# Substitutions in a nanobody directed at a Vogesella CZB domain-containing protein

The starting design is a nanobody (VHH) that lies against its target, a CZB domain-containing protein from Vogesella, using all three CDRs and part of its framework. All structures and binding outcomes here are computational estimates, and none has been measured.

Target sequence: MAKAITAGTNASFMEVVKLDHVVYKMEIYKAFIGYHTLDAGQLSNHTHCRLGKWYYEGRGHQQCRDQTSYGQLEAPHARVHESGKAALQAFYAADYSAASQALATMEQSSEEVMGLLDRLVHLSH

Starting nanobody: QVQLQESGGGLVQAGGSLRLSCAVSGSTISEYYMGWYRQAPGKQREFVASILPKGTTVYRDSVKGRFTISRDNAKNTVYLQMNSLKPEDTAVYYCNAEKDGPLFGFAEYDYWGQGTQVTVSS

Predicted complex (target, then binder):
Amino acid sequence: MAKAITAGTNASFMEVVKLDHVVYKMEIYKAFIGYHTLDAGQLSNHTHCRLGKWYYEGRGHQQCRDQTSYGQLEAPHARVHESGKAALQAFYAADYSAASQALATMEQSSEEVMGLLDRLVHLSH
Amino acid sequence: QVQLQESGGGLVQAGGSLRLSCAVSGSTISEYYMGWYRQAPGKQREFVASILPKGTTVYRDSVKGRFTISRDNAKNTVYLQMNSLKPEDTAVYYCNAEKDGPLFGFAEYDYWGQGTQVTVSS
């Protein structure tokens, strides 16, 4: 009973974290189409988004740190945030080739993060 | 009004050490995500280290094991101890303070120091 409730809670948290990163990427794309202005300084780094708080000071650190997928998460997660900032900076500098390349890196890294989060849900049971 | 002042930069031989300081006035550092960033000429500013409100430290992979971030709440100061310095560590180092914004992944305010130059010669 308690194990099933804990497993359901972790899976729900992981879906919320995935949505957070979708929103993060959407705000960058909205800036690209002129819907709003978004300064790269308004993007936080990877340490204190919701996933970052879970990873460094939350339940992920306490319960999952011995898992391979947990250890693999940090680098692509940092790359999502670094690439998102780089894409905005390049876009506002009118370097659209660099912006496109940074966006591709951001999306590829995001896919890595999403896959690792899925594996953590399956393995942490 | 929050102000950040870095000090401790300079010229050092490869393999050497430096300790950077970031003195904060106008607010209490324990309320912020305090961090260090660096920027080499022609490159983007990059994350180096952060100390989170609960005291957890986070480092860029390339500096793990060589750099240590710490804070002294009584002196309202954050430090970056840099050991085993390499020429690729050459950059202007900036102290940063961030607070959470209302939207995920966004800062409401960020504050930056003026930077301190670190130069590591071969």

Numbering is sequential along each chain, not by an antibody scheme. The CDR3 backbone hydrogen-bonds to target loop residues Q42 and S44, while CDR1 meets target H48 and CDR2 meets target E57. Framework residues reach target N45 to T47 and form salt bridges with target E74 and E82. Each variant alters the nanobody and is compared with the baseline, the best design so far.

## 1. G to M at position 105

In CDR3, G105 hydrogen-bonds to target S44 through its backbone. For the methionine variant, the interface is predicted to bind better, and M105 is carried forward.

M105 keeps those bonds and nestles against target D20, H21, Y24, C49 and H81. Its flexible, nonpolar side chain probably fills space that glycine leaves empty.

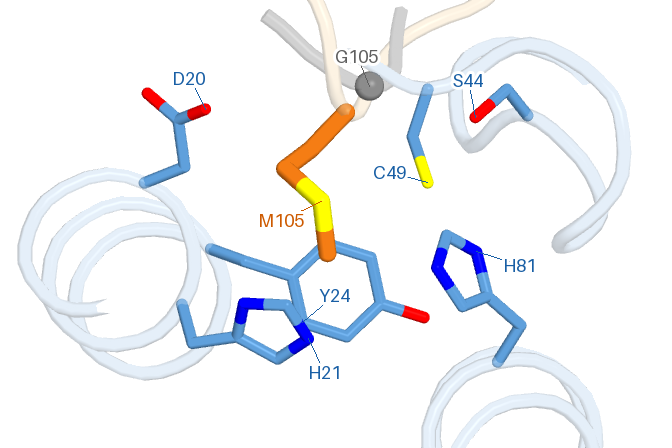
G to M at position 105, with the old residue in gray, the new in orange, and target D20, H21, Y24, S44, C49 and H81 in blue. Each close-up shows one of several predicted models, with close polar atoms joined by dashes; some don't hold up in repeat predictions, and the text doesn't count them.

## 2. D to A at position 100 and M to F at position 105

In CDR3, D100 hydrogen-bonds to target H48 and pairs with target K53, while M105 occupies the site beside target Y24. As a result of these substitutions, much predicted affinity is lost, and the baseline stands.

No reliable binding geometry emerges. Loss of the salt bridge or crowding by the rigid ring could be responsible.

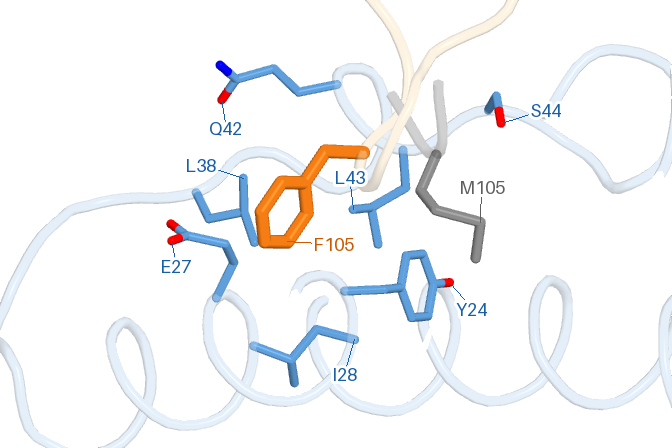
M to F at position 105, overlaid on the baseline pose near target Y24, E27, L38 and L43.

## 3. L to K at position 52 and D to N at position 110

L52 in CDR2 rests against target E57, and D110 in CDR3 touches target G41 near the like-charged target D39. With both replaced, the nanobody is predicted to be a much tighter binder and becomes the baseline.

The pose shifts, and K52 forms a salt bridge with target E57. N110 hydrogen-bonds to target N45 and the backbones of G41 and L43, while framework Y37 gains a bond to target T47. Better charge matching at both sites plausibly helps, although the contributions cannot be separated.

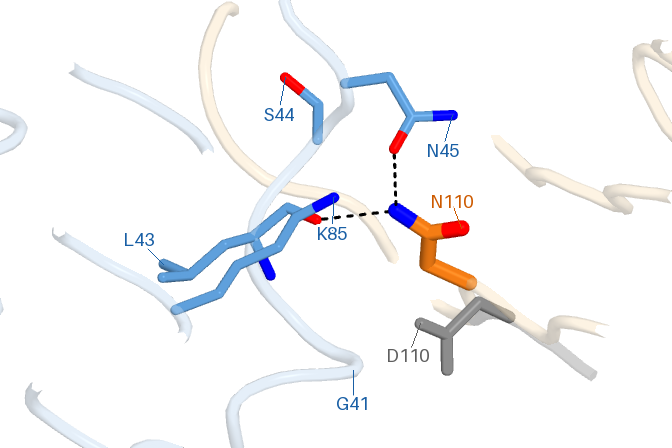
D to N at position 110, with target G41, L43 and N45.

## 4. M to L at position 105 and N to G at position 110

M105 contacts target D20, H21, Y24 and H81, and N110 bonds to target G41, L43 and N45. For this variant, the modelled interface binds far worse, and neither substitution is kept.

Branched L105 reaches target V23 but loses H21 and H81, and G110 retains only the backbone bond to target G41. Poorer filling and missing hydrogen bonds may both contribute.

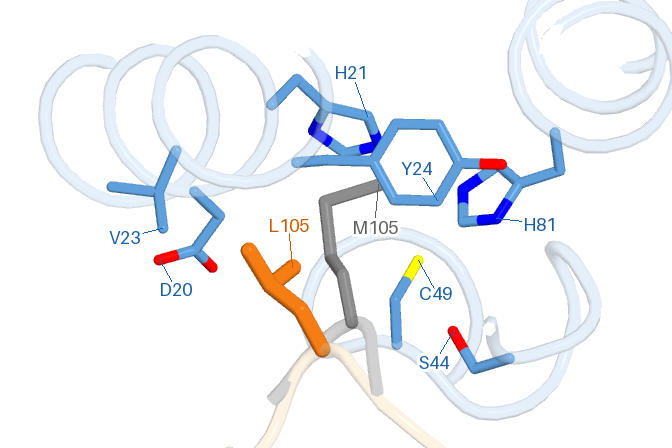
M to L at position 105, with target D20, H21, V23, Y24 and H81.

## 5. Y to M at position 33 and N to H at position 96

Y33 in CDR1 lies against target H48, and N96 in CDR3 hydrogen-bonds to target N45. With these substitutions, computed affinity falls sharply, leaving the baseline unchanged.

M33 still meets target H48, whereas H96 touches target N45 without bonding to it. That missing bond is a plausible cause, though this pair does not isolate it.

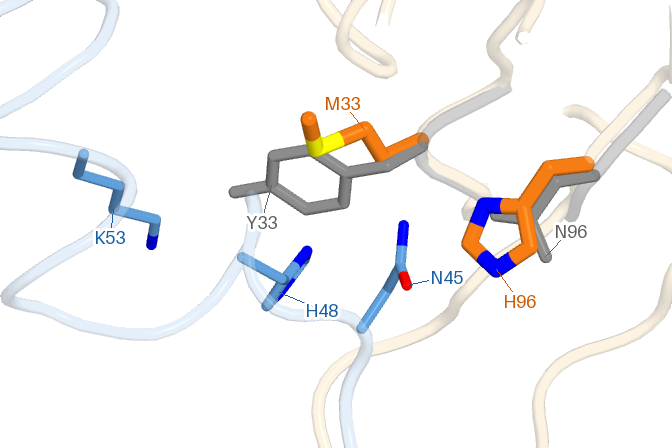
Y to M at position 33 and N to H at position 96, with target N45, H48 and K53.

## 6. M to K at position 105 and N to A at position 110

M105 sits against target H21, Y24 and H81, and N110 bonds to the target loop around L43. The resulting nanobody is predicted to be a much looser binder than the baseline and is set aside.

Its placement on the target is uncertain. Lysine may bring charge into a partly buried site, and alanine cannot make side-chain hydrogen bonds.

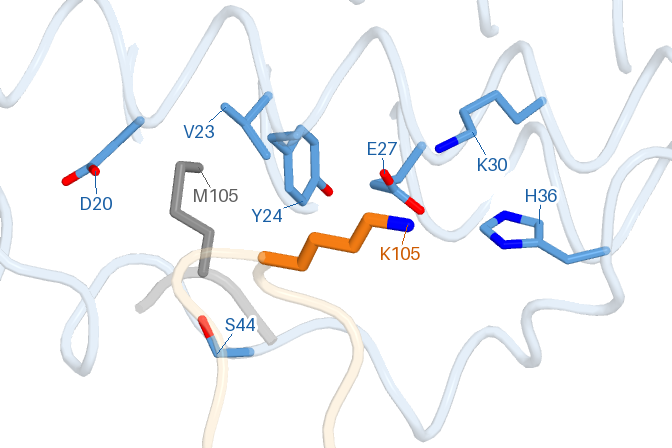
M to K at position 105, overlaid on the baseline pose near target D20, V23, Y24 and E27.

## 7. N to L at position 96

N96 hydrogen-bonds to target N45. For the leucine variant, the interface is expected to bind far worse, so N96 stays.

Leucine, similar in size but nonpolar, merely touches target N45, and nanobody N110 also loses its bond to that residue. New contacts from nanobody Y109 to target D39 and G41 do not compensate. Together with variant 5, this suggests that the site needs a compact polar partner.

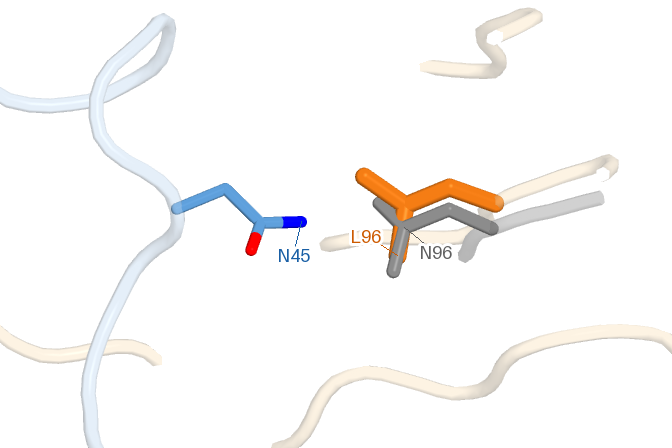
N to L at position 96, with target N45.

## 8. V to T at position 58 and L to P at position 103

V58 in CDR2 contacts target Y56 and E57, and L103 in CDR3 grazes target V23. As a result of the pair, predicted affinity is lost, and the baseline is retained.

T58 keeps the same partners, P103 makes no consistent contact, and nanobody F106 loses target Y24. Added polarity beside target Y56 or proline's constraint on CDR3 could explain the decline.

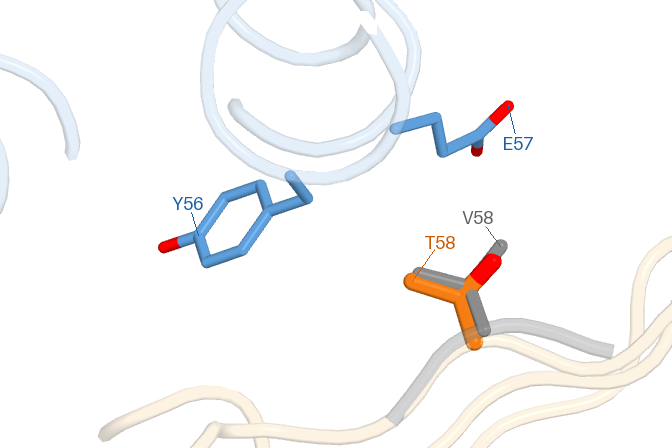
V to T at position 58, with target Y56 and E57.

## 9. F to G at position 104

F104 in CDR3 leans on target R50. The glycine variant is modelled as about as tight a binder as the baseline and is not adopted.

G104 only brushes target S44, H48, C49 and R50, suggesting that the ring adds little net benefit.

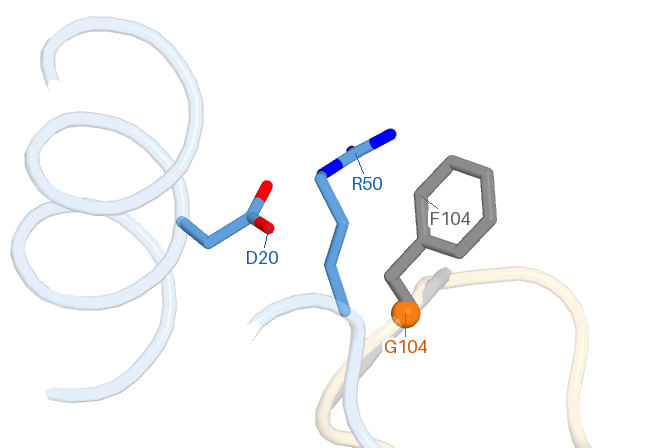
F to G at position 104, with target D20 and R50.

## 10. F to L at position 104

The ring of F104, against target R50, gives way to an aliphatic side chain. For this variant, the interface is predicted to bind much as before, and F104 remains.

L104 preserves the contact, consistent with a tolerant position.

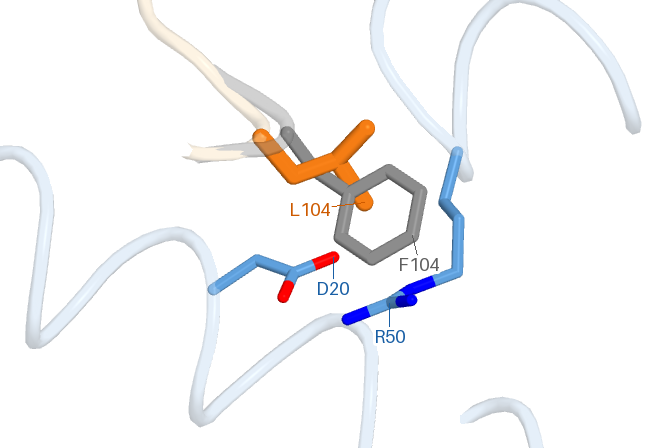
F to L at position 104, with target D20 and R50.

## 11. N to H at position 110

N110 bonds to target G41, L43 and N45. As a result of the substitution, much computed affinity is lost, and N110 is retained.

H110 still bonds to target G41 and L43 and reaches K85, but lacks the bond to N45. The larger ring probably cannot reproduce the amide's geometry. The losses in variants 4 and 6, which also remove this amide, fit that reading.

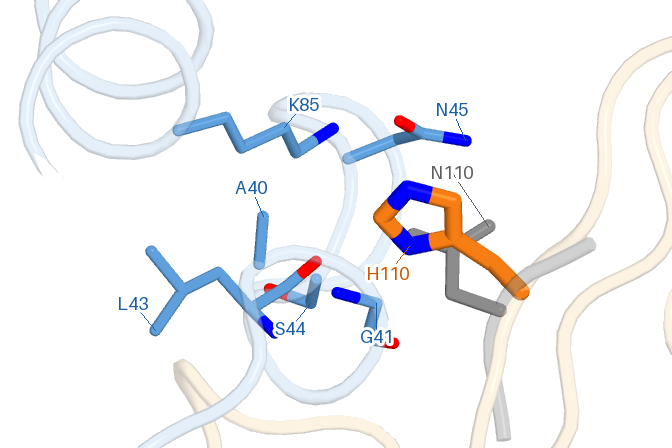
N to H at position 110, with target G41, L43, N45 and K85.

## 12. E to R at position 98

E98 in CDR3 touches target S44 and H48 and hydrogen-bonds to the backbone and side chain of target N45. The arginine variant is predicted to be a far looser binder than the baseline and is discarded.

No dependable arrangement of the complex is found. A longer, positive side chain presumably cannot replace glutamate as a hydrogen-bond acceptor against this loop.

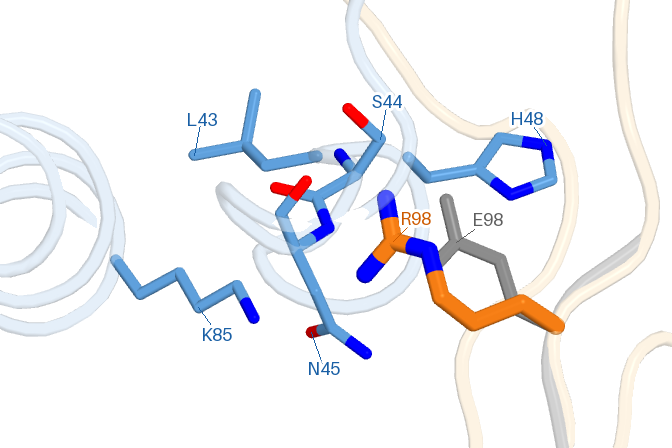
E to R at position 98, overlaid on the baseline pose near target S44, N45 and H48.

## 13. Y to S at position 33 and Y to F at position 109

Y33 contacts target H48, and Y109 in CDR3 skims target G41. For this variant, the modelled interface binds about equally well, and the baseline stands.

S33 and F109 touch those same partners only lightly, and nanobody D100 regains a salt bridge with target K53. Neither the ring at position 33 nor the hydroxyl at 109 appears essential.

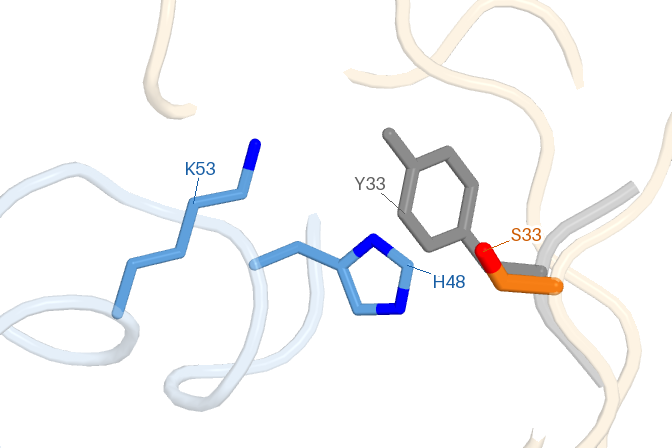
Y to S at position 33, with target H48 and K53.

## 14. F to N at position 104 and F to I at position 106

In CDR3, F104 meets target R50, and F106 spans target Y24, E27, L38 and L43. With both substitutions, predicted affinity is essentially neither gained nor lost, and neither is carried forward.

N104 hydrogen-bonds to target D20 and the backbone of R50, while I106 keeps only target L38. New polar contacts may offset reduced packing, or both positions may be permissive.

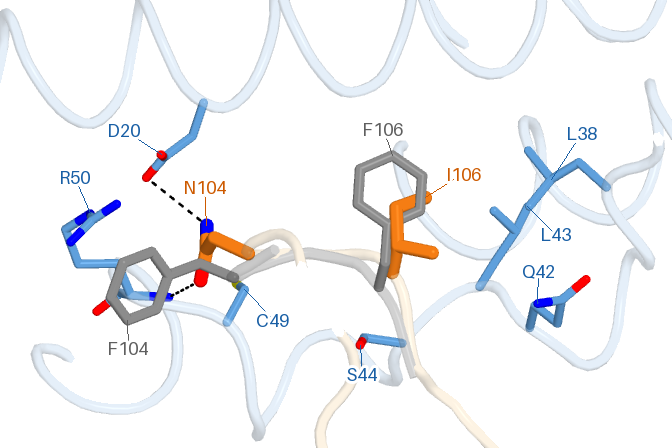
F to N at position 104 and F to I at position 106, with target D20, L38, C49 and R50.

## 15. D to E at position 100

D100 touches and hydrogen-bonds to target H48. The glutamate variant is predicted to be a tighter binder than the baseline, and E100 is kept.

E100 trades target H48 for a salt bridge with K53. Target S44 gains a bond from nanobody E98 and loses one from M105. The extra methylene may let the acid reach the lysine more comfortably, although a similar bridge in variant 13 accompanies no net gain.

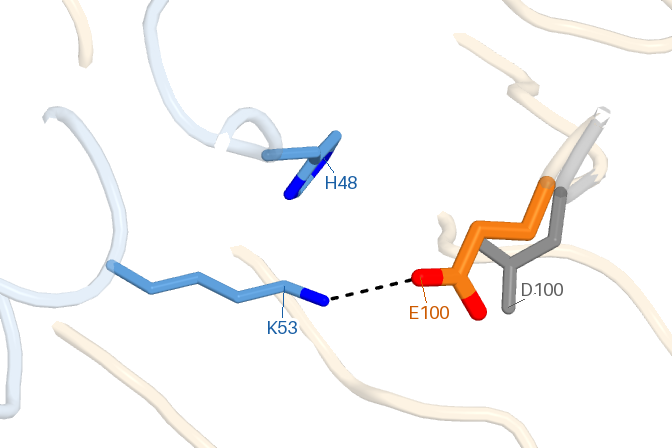
D to E at position 100, with target H48 and K53.

## The final design and what the target favors

The best design overall carries K52, E100, M105 and N110. Its interface is modelled with confidence, and it is predicted to bind far better than the starting nanobody.

Final nanobody: QVQLQESGGGLVQAGGSLRLSCAVSGSTISEYYMGWYRQAPGKQREFVASIKPKGTTVYRDSVKGRFTISRDNAKNTVYLQMNSLKPEDTAVYYCNAEKEGPLFMFAEYNYWGQGTQVTVSS

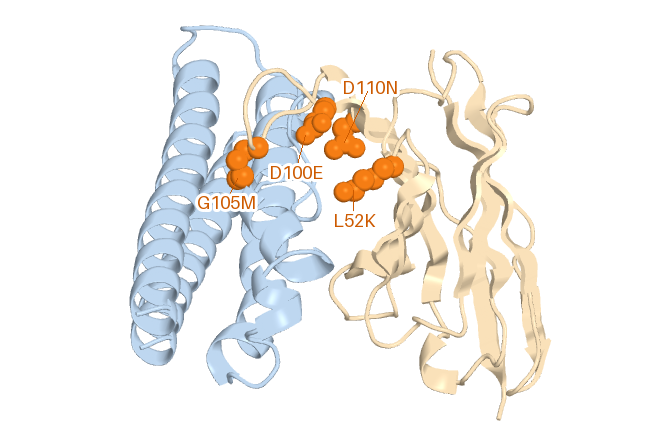
The final complex, with the target in pale blue, the nanobody in pale orange, and side chains that differ from the start as orange spheres.

The predictions favor a binder that hydrogen-bonds closely to the target loop from G41 to N45. Target N45 appears central, served by compact amides at nanobody positions 96 and 110 and an acid at 98. They also favor methionine at 105 against target H21, Y24 and H81, and glutamate at 100 facing target K53. Lysine at 52 complements target E57, though it is never tested alone.

Nanobody position 104 tolerates varied side chains, and 33 and 109 appear to allow some change. The predictions disfavor leucine at 96, histidine at 110 and charge reversal at 98. Replacing M105 with a ring, a branched chain or a charge also looks risky, as does combining T58 with P103, but that evidence comes only from paired substitutions.